# Reading the interface of a minibinder for an XRE family regulator

The surface this binder covers runs across the target's strands, over neighbouring loops and onto a helix, mixing hydrophobic and charged side chains. The target is an XRE family transcriptional regulator from Capnocytophaga, possibly just one domain of it, and the binder is an 82-residue minibinder.

Target sequence: MKLQATLYIPENEKDFHIDIYDEKAPDYQIAEIFKKGDKTIIDICNNPNDTHKELDLEEFIKVLTKSYNELNR

Starting binder: RRSRARARAEATAVVLTFDEMDSVLDQMAERSEALGLTERDDKLRLLREILEENFPYVASVPEAIVENFTAQLLDMFEASQQ

Backbone model:
């Protein structure tokens, strides 16, 4: 599974969120990352109508690290 | 929750991948230095120009959304310059 991440600002908010998704299934969000006070929050999305999805661990670590670093410059 | 493709097609938000963001920030660094920009308003204008040049849909995104995104992106750029 190849992961992509996009930077955006949600409607009615001021700060960046990062949307992590499967490149081959871009309408399915895997996680969202954003700042809440001093904390960097990850909201891991439920997988509707599916059991388990396999993530490439190395890919996930790289995307999470980039996301954290971009929000905490 | 929002679809990335839908936001671009409807011009309702600015959405960048990490590679797109890195490209924009690299262009900002090069062009801002070449022009010797020091004022925030001048930097905001340049950054917005870069966004619109690289992503034509941005010109159709509501002004307040683009202004906020550009301001947040400039803050991110300035933090990386330290």
């Amino acid at each position: 599974m190849k992961l992509q991440a996009t930077l955006y600002i949600p409607e009615n908010e001021k700060d960046f969120h990062i949307d992590i998704y499967d490149e081959k299934a871009p309408d399915y969000q895997i996680a969202e990352i954003f700042k809440k006070g001093d904390k960097t929050i990850i909201d891991i999305c439920n997988n509707p109508n599916d059991t388990h999805k396999e993530l490439d661990l190395e890919e996930f670590i790289k995307v999470l690290t980039k996301s954290y670093n971009e929000l905490n410059r | 929750r929002r679809s990335r493709a839908r936001a671009r097609a409807e011009a309702t938000a600015v959405v960048l991948t990490f590679d797109e963001m890195d490209s924009v920030l690299d262009q900002m660094a090069e062009r801002s230095e070449a022009l010797g920009l020091t004022e925030r308003d001048d930097k905001l204008r340049l950054l917005r120009e870069i966004l619109e040049e690289n992503f034509p849909y941005v010109a159709s995104v509501p002004e307040a959304i683009v202004e906020n995104f550009t301001a947040q992106l400039l803050d991110m750029f300035e933090a990386s310059q330290q």

All structures and binding effects here are computed predictions, so experiments might tell a different story. Each mutant is made by editing the current lead, the best binder so far.

## 1. Arginine 1 to serine and asparagine 68 to histidine

Do arginine 1 to serine and asparagine 68 to histidine leave the target bound more firmly in the model than the starting binder does?

Prediction: Yes, more firmly. This mutant becomes the current lead, carrying both edits forward.

In the binder's fifth helix, Asn68 only grazes target Ile9, Glu13 and Lys14, whereas His68 rests against Ile9 and Lys14 and hydrogen-bonds to the Lys14 backbone. Position 1 makes only glancing contact before and after. Elsewhere, binder Phe18 gains a backbone hydrogen bond with target Ala5, and binder Gln72 a hydrogen bond to target Asp15. The contacts change more at position 68, but neither edit is tested alone.

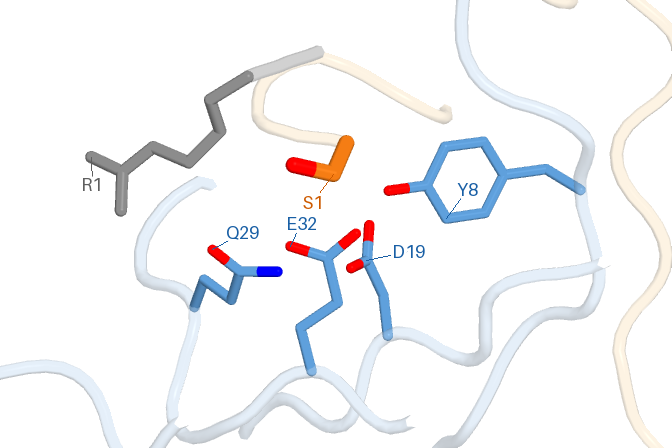
Arginine 1 to serine near target Tyr8, Asp19, Gln29 and Glu32, with the old binder laid onto the new pose, the old side chain gray, the new one orange and target residues blue. In every panel, a dashed line is a polar contact in that particular model; the text counts only contacts that most of the models share.

## 2. Arginine 6 to alanine

Does arginine 6 to alanine weaken or strengthen the binder's predicted grip?

Prediction: Neither, the grip is essentially unchanged, and the current lead stays.

Position 6, in the binder's first helix, has no lasting contact with the target as either residue. That probably explains why its long, charged side chain is dispensable.

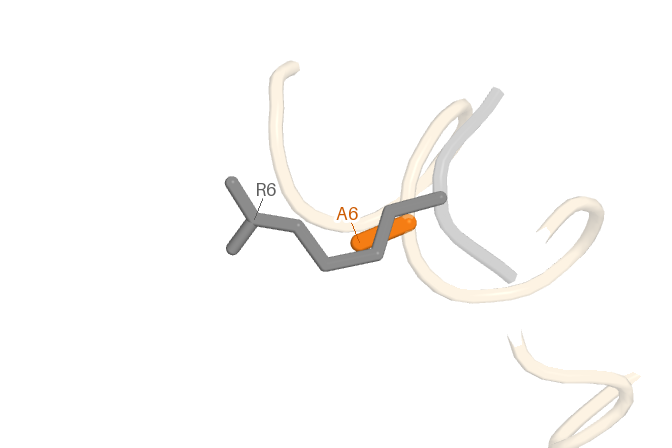
Arginine 6 to alanine, with no target residue near enough to draw.

## 3. Glutamine 72 to phenylalanine

What is glutamine 72 to phenylalanine expected to do to binding?

Prediction: It weakens binding greatly, and the edit is dropped.

From the fifth helix, binder Gln72 lies against target Ile9 and Phe16 and hydrogen-bonds to Asp15 and the Lys14 backbone. The mutant cannot be placed reliably on the target, so its contacts are unknown. A plausible cause is that a bulky ring cannot supply the amide's hydrogen bonds.

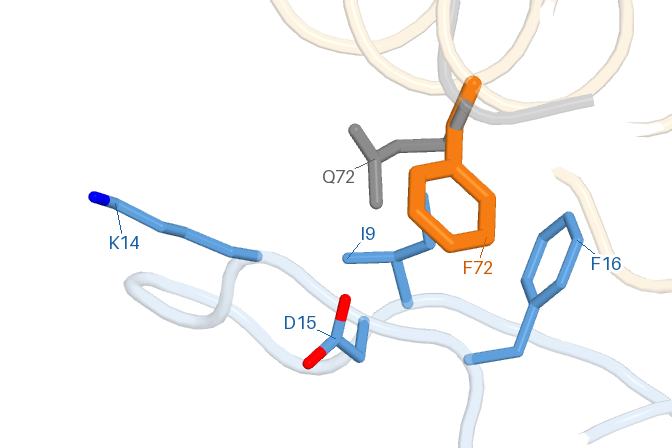
Glutamine 72 to phenylalanine, with target Ile9, Lys14, Asp15 and Phe16.

## 4. Phenylalanine 69 to tyrosine

Is phenylalanine 69 to tyrosine bad news for predicted binding?

Prediction: No, neither good nor bad. The current lead keeps Phe69.

Either ring, projecting from the fifth helix, sits against target Ile9 and Phe16. Tyrosine adds contact with target Tyr8 and a hydrogen bond to the Leu7 backbone. The shared hydrophobic packing seems to be what matters, and the new bond may only repay the cost of taking the hydroxyl out of water.

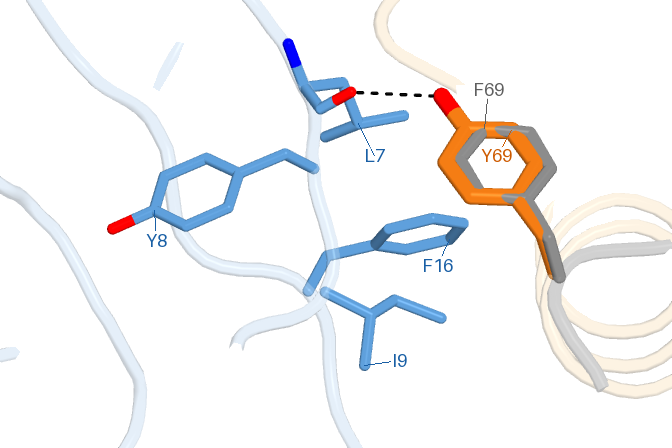
Phenylalanine 69 to tyrosine beside target Leu7, Tyr8, Ile9 and Phe16.

## 5. Methionine 76 to arginine

Is the methionine 76 to arginine mutant expected to bind less or more avidly than the current lead?

Prediction: Less avidly, so Met76 stays.

This fifth-helix methionine nestles among target Leu7, Phe16 and Arg73. Arginine keeps only Phe16 of these and hydrogen-bonds to the target's Glu70 backbone, while binder Ser80 loses its hydrogen bond to target Arg73. A charged tip probably suits this largely hydrophobic spot poorly.

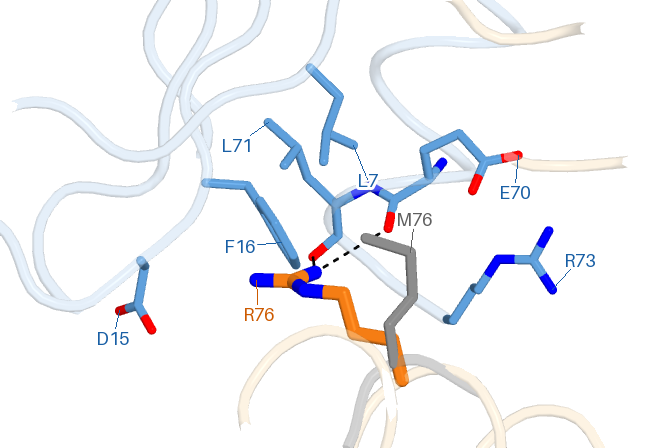
Methionine 76 to arginine among target Leu7, Phe16, Glu70 and Arg73.

## 6. Histidine 68 to arginine

Does histidine 68 to arginine leave the modelled target held more firmly than the current lead does?

Prediction: No, less firmly. His68 is retained.

Arginine still touches target Ile9, but trades the packing and backbone hydrogen bond at Lys14 for a bond to the Glu13 backbone. Binder Met76 also parts from target Leu7. The longer side chain may fit less snugly against this target loop.

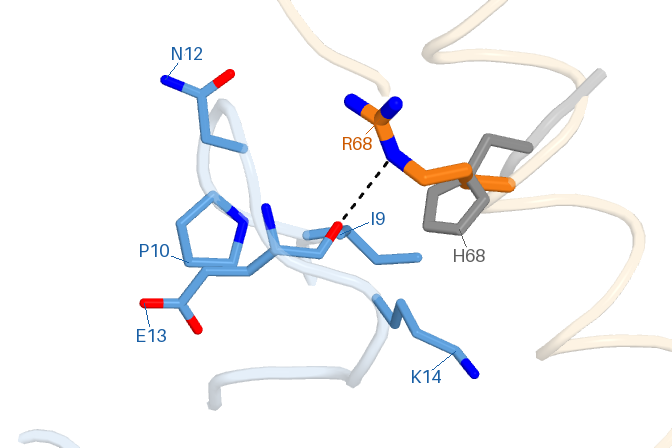
Histidine 68 to arginine beside target Ile9, Glu13 and Lys14.

## 7. Arginine 4 to glycine and glutamine 72 to asparagine

Do arginine 4 to glycine and glutamine 72 to asparagine weaken or strengthen the computed grip?

Prediction: They weaken it, and neither is kept.

In the first helix, binder Arg4 touches target Thr6 and Tyr21, forms a salt bridge with Asp19 and hydrogen-bonds to the Pro26 backbone. Glycine keeps none of this. Binder Asn72 still meets target Ile9 and Phe16 but loses the hydrogen bonds to Lys14 and Asp15, presumably because it is shorter than glutamine. Either edit, or both, could be responsible.

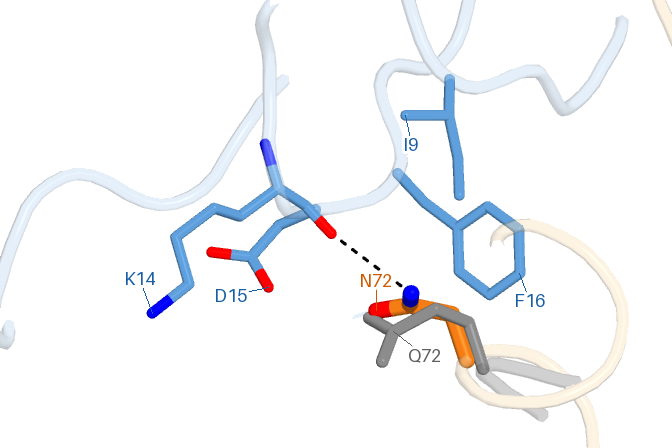
Glutamine 72 to asparagine, with target Ile9, Lys14, Asp15 and Phe16.

## 8. Methionine 21 to valine and phenylalanine 69 to serine

What do methionine 21 to valine and phenylalanine 69 to serine do to predicted binding?

Prediction: They weaken it sharply, and the current lead stands.

In the second helix, binder Met21 spans target Leu7 and Glu70, while valine reaches only Leu7. Binder Ser69 merely brushes target Ile9 and Phe16, which the phenyl ring covers. Lost hydrophobic packing is the likely cause, though each edit's share is unknown.

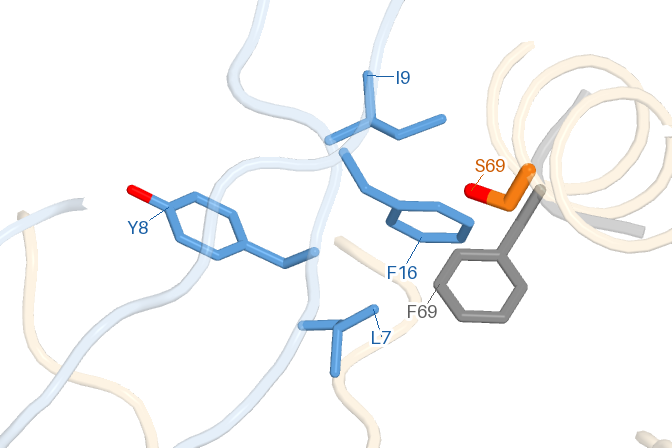
Phenylalanine 69 to serine beside target Leu7, Tyr8, Ile9 and Phe16.

## 9. Methionine 76 to aspartate and alanine 79 to glutamate

Are methionine 76 to aspartate and alanine 79 to glutamate bad news for modelled binding?

Prediction: Yes, very bad news. Both are discarded.

These fifth-helix acids lie near target Arg73, yet neither forms a salt bridge with it. Binder Asp76 loses methionine's contacts with target Leu7 and Phe16, and Glu79 only skims the arginine that alanine rests against. Binder Gln72 and Ser80 also lose their hydrogen bonds to the target. Charge beside a hydrophobic patch may be costly, but the edits' effects cannot be separated.

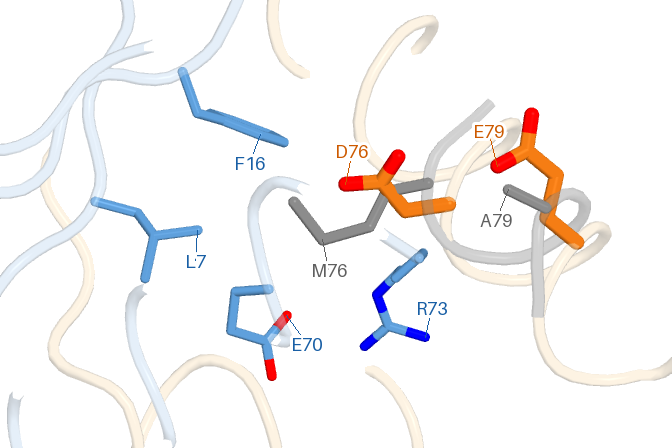
Methionine 76 to aspartate and alanine 79 to glutamate, with target Leu7, Phe16, Glu70 and Arg73.

## 10. Glutamine 72 to tyrosine

Is the glutamine 72 to tyrosine mutant predicted to bind less or more avidly than the current lead?

Prediction: Far less avidly, so Gln72 remains.

Tyrosine leans on target Lys14, Asp15 and Phe16, but gives up Ile9 and glutamine's hydrogen bonds. Binder Met76 also slips off target Leu7. Together with the phenylalanine and asparagine mutants, this suggests that the target loop favors an amide with glutamine's reach.

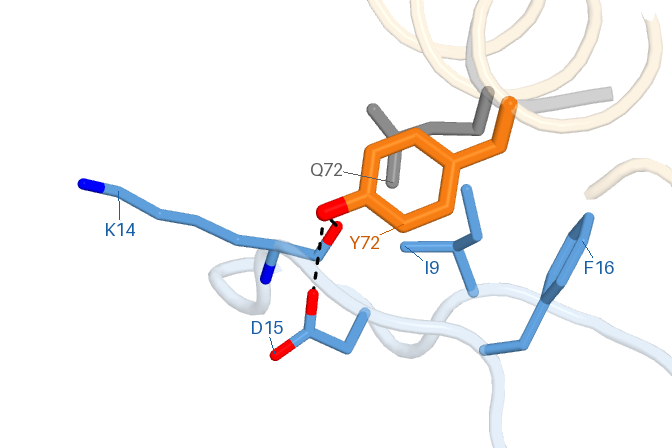
Glutamine 72 to tyrosine, with target Ile9, Lys14, Asp15 and Phe16.

## 11. Phenylalanine 18 to tyrosine

Is phenylalanine 18 to tyrosine expected to leave the target bound more firmly?

Prediction: No, less firmly. The edit is not kept.

In the second helix, binder Phe18 sits in a pocket of target Ala5, Ile18, Lys66 and Ser67, with a backbone hydrogen bond to Ala5. Tyrosine preserves all this and adds a hydrogen bond to Ser67, so the contacts alone do not explain the decline. The hydroxyl may crowd the pocket.

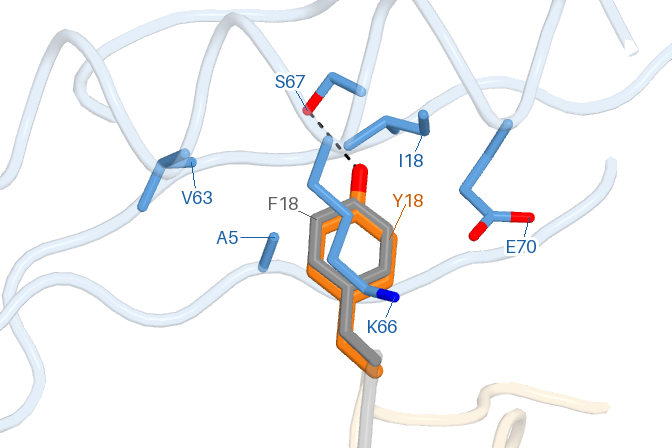
Phenylalanine 18 to tyrosine among target Ala5, Ile18, Lys66 and Ser67.

## 12. Leucine 73 to arginine

Does leucine 73 to arginine weaken or strengthen the binder's modelled grip?

Prediction: It weakens it severely, and Leu73 stays.

This fifth-helix leucine touches target Phe16. Arginine does too, and adds a salt bridge to target Glu70. However, binder Met21 loses contact with that glutamate, and binder Met76 loses target Leu7 and its backbone hydrogen bond to target Arg73. The salt bridge apparently cannot pay for disturbing the packing around it.

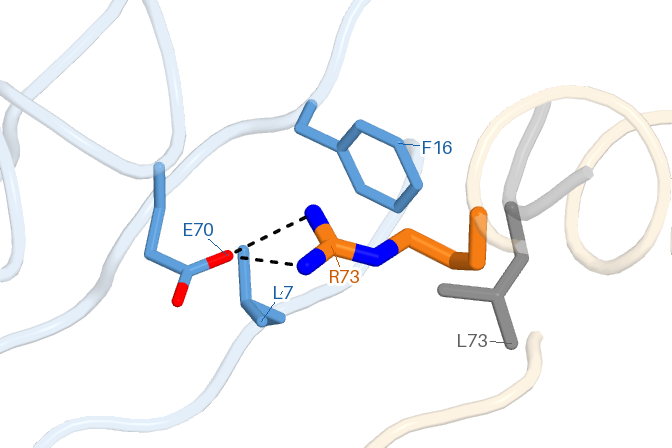
Leucine 73 to arginine near target Leu7, Phe16 and Glu70.

## 13. Leucine 25 to histidine and alanine 79 to methionine

What do leucine 25 to histidine and alanine 79 to methionine do to computed binding?

Prediction: Nothing notable; binding holds steady, and the current lead is unchanged.

Before and after, binder position 25 in the second helix grazes target Arg73, while position 79 rests against it. These sites seem to lie on a fairly tolerant rim, although opposing effects could be cancelling.

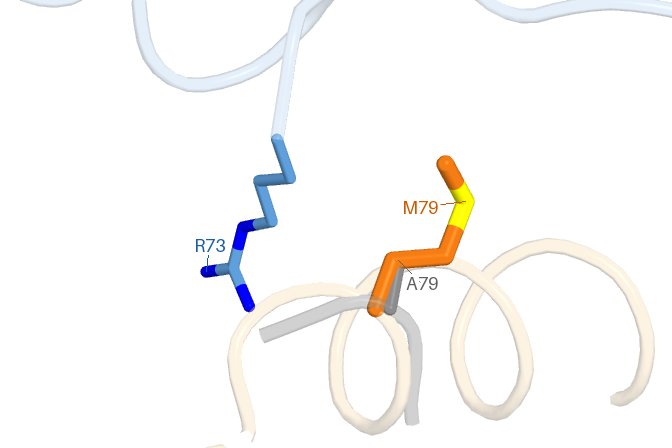
Alanine 79 to methionine beside target Arg73.

## 14. Histidine 68 to leucine

Is histidine 68 to leucine bad news for predicted binding?

Prediction: No, neither good nor bad. His68 stays in the current lead.

Leucine loses the hydrogen bond to the target's Lys14 backbone but still lies against Ile9 and Lys14, and binder Phe69 picks up target Leu7. Packing on both Ile9 and Lys14, which neither asparagine nor arginine achieves, may matter more here than the hydrogen bond.

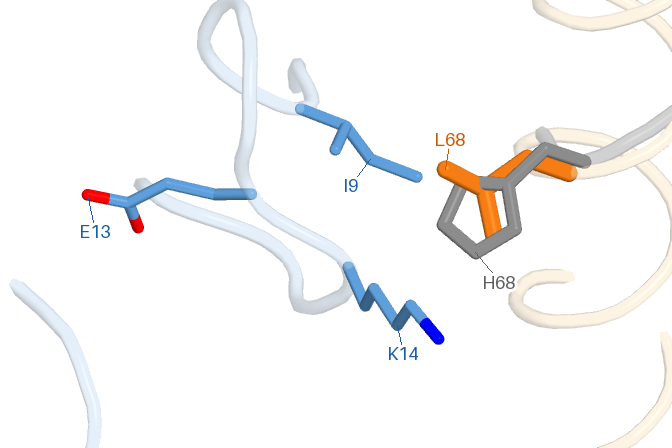
Histidine 68 to leucine beside target Ile9, Glu13 and Lys14.

## 15. Phenylalanine 18 to leucine

Is the phenylalanine 18 to leucine mutant expected to bind less or more avidly than the current lead?

Prediction: More avidly. It becomes the current lead.

Leucine keeps the backbone bond to target Ala5 and the pocket contacts, and also touches target Glu70. Binder Asp22 gains a salt bridge with target Arg73. Farther away, binder Arg2 replaces Arg4 in bonding to the target's Pro26 backbone, and Arg4 shifts from target Thr6 and Tyr21 to Tyr8. A smaller hydrophobic side chain may let the second helix settle better, consistent with tyrosine's poorer showing.

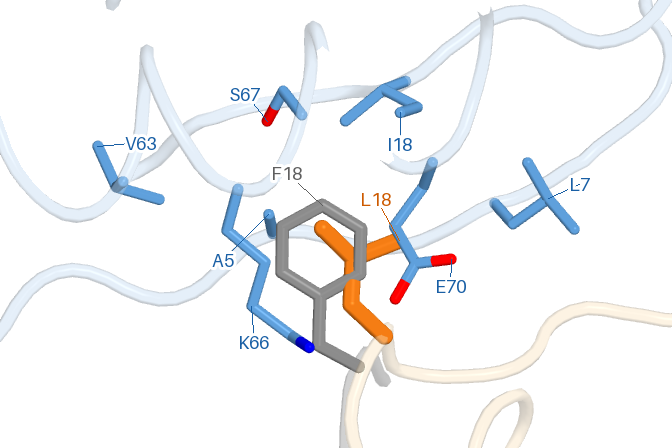
Phenylalanine 18 to leucine among target Ala5, Ile18, Lys66, Ser67 and Glu70.

## 16. Threonine 17 to asparagine

Does threonine 17 to asparagine leave the target bound more firmly in the model?

Prediction: No, less firmly, so Thr17 is retained.

In the loop just before the second helix, binder Thr17 presses against target Gln4. Asparagine makes only faint contact with target Gln4, Ala5 and Thr6. Branched threonine favors an extended backbone, which may help this segment lie along the target's strand.

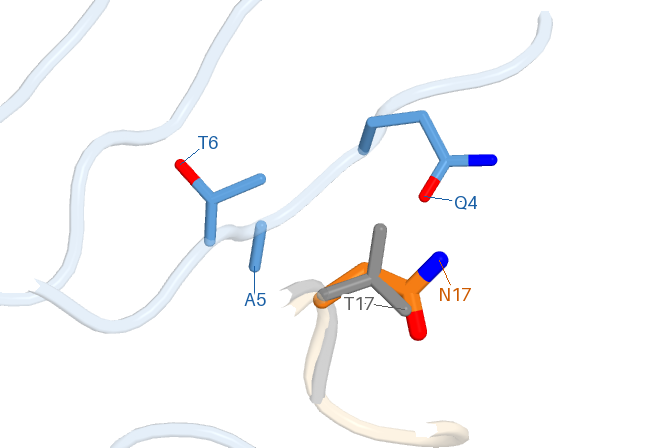
Threonine 17 to asparagine alongside target Gln4, Ala5 and Thr6.

## 17. Aspartate 22 to leucine

Does aspartate 22 to leucine weaken or strengthen the predicted grip?

Prediction: It weakens it, and the edit is dropped.

From the second helix, binder Asp22 forms salt bridges with target Lys66 and Arg73, despite the like charge of nearby Glu70. Leucine touches Glu70 but forfeits those bridges. Binder Asp19 pairs with target Lys66 instead, apparently without making up the loss. Aspartate's attractions at position 22 seem to outweigh its repulsion.

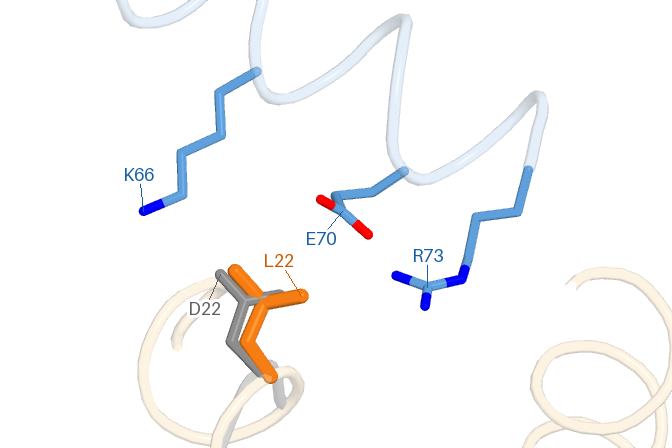
Aspartate 22 to leucine facing target Lys66, Glu70 and Arg73.

## 18. Leucine 18 to proline

What is leucine 18 to proline expected to do to binding?

Prediction: It weakens binding greatly. Leu18 stays.

Proline has no backbone amide hydrogen to donate, and the hydrogen bond with target Ala5 disappears. Its ring touches target Ala5, Leu7, Lys66 and Glu70 but misses Ile18 and Ser67. The broken backbone pairing and the emptier pocket probably both contribute.

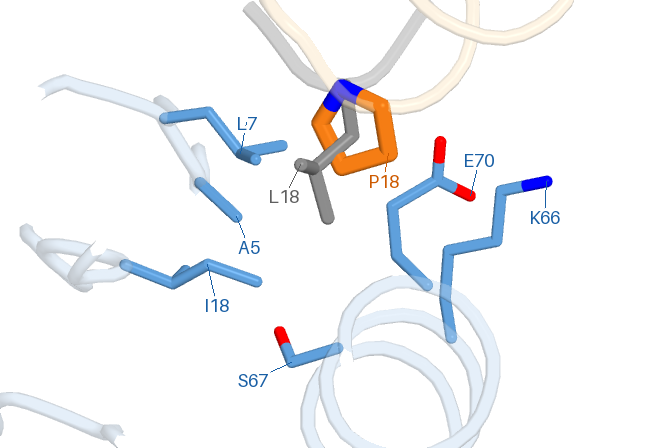
Leucine 18 to proline among target Ala5, Leu7, Ile18, Lys66, Ser67 and Glu70.

## 19. Methionine 21 to leucine

Is methionine 21 to leucine bad news for modelled binding?

Prediction: No, it's good news, and this mutant becomes the current lead.

Both side chains lie against target Leu7 and Glu70, so the local contacts do not explain the gain. Elsewhere, binder Arg4 gains a hydrogen bond to target Tyr8, while binder Arg2 lets go of target Pro26 and Asp27. Leucine, being less flexible, may fill the same space while giving up less freedom of movement.

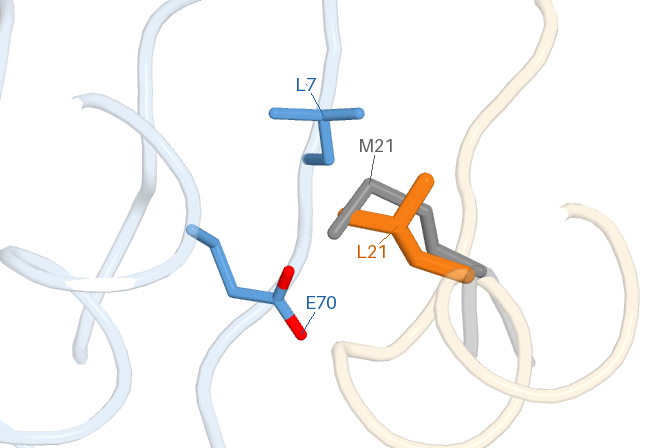
Methionine 21 to leucine beside target Leu7 and Glu70.

## What this target wants from a binder

The best design overall is mutant 19, which carries Ser1, Leu18, Leu21 and His68. It is predicted to bind far better than the starting binder, and its interface is modelled with confidence.

Final binder: SRSRARARAEATAVVLTLDELDSVLDQMAERSEALGLTERDDKLRLLREILEENFPYVASVPEAIVEHFTAQLLDMFEASQQ

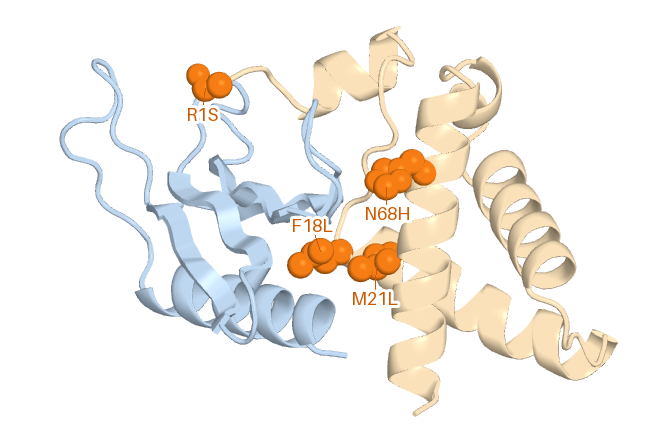
The whole final complex, with the target pale blue, the binder pale orange and side chains that differ from the start as orange spheres.

The predictions favor a binder that pairs its backbone with the target's strand, joining binder Leu16 to target Leu7 and binder Leu18 to target Ala5, with threonine between them. In the second helix, they favor leucine at positions 18 and 21, and aspartate at 22 to meet target Lys66 and Arg73.

In the fifth helix, they favor hydrophobic side chains at 69, 73 and 76 around target Phe16, with either phenylalanine or tyrosine at 69. Glutamine suits 72, where it combines packing with hydrogen bonds, and histidine or leucine suits 68. Binder position 6 appears tolerant, as do 25 and 79 when changed together to histidine and methionine.

The predictions argue against aromatic rings at 72, proline or tyrosine at 18, arginine at 68, 73 or 76, and removing the charge at 22. They also disfavor shrinking 21 and 69, shortening 4 and 72, or placing acids at 76 and 79, each tested only as a pair. On this surface, an added hydrogen bond or salt bridge is no guarantee of better predicted binding, especially when it costs hydrophobic packing.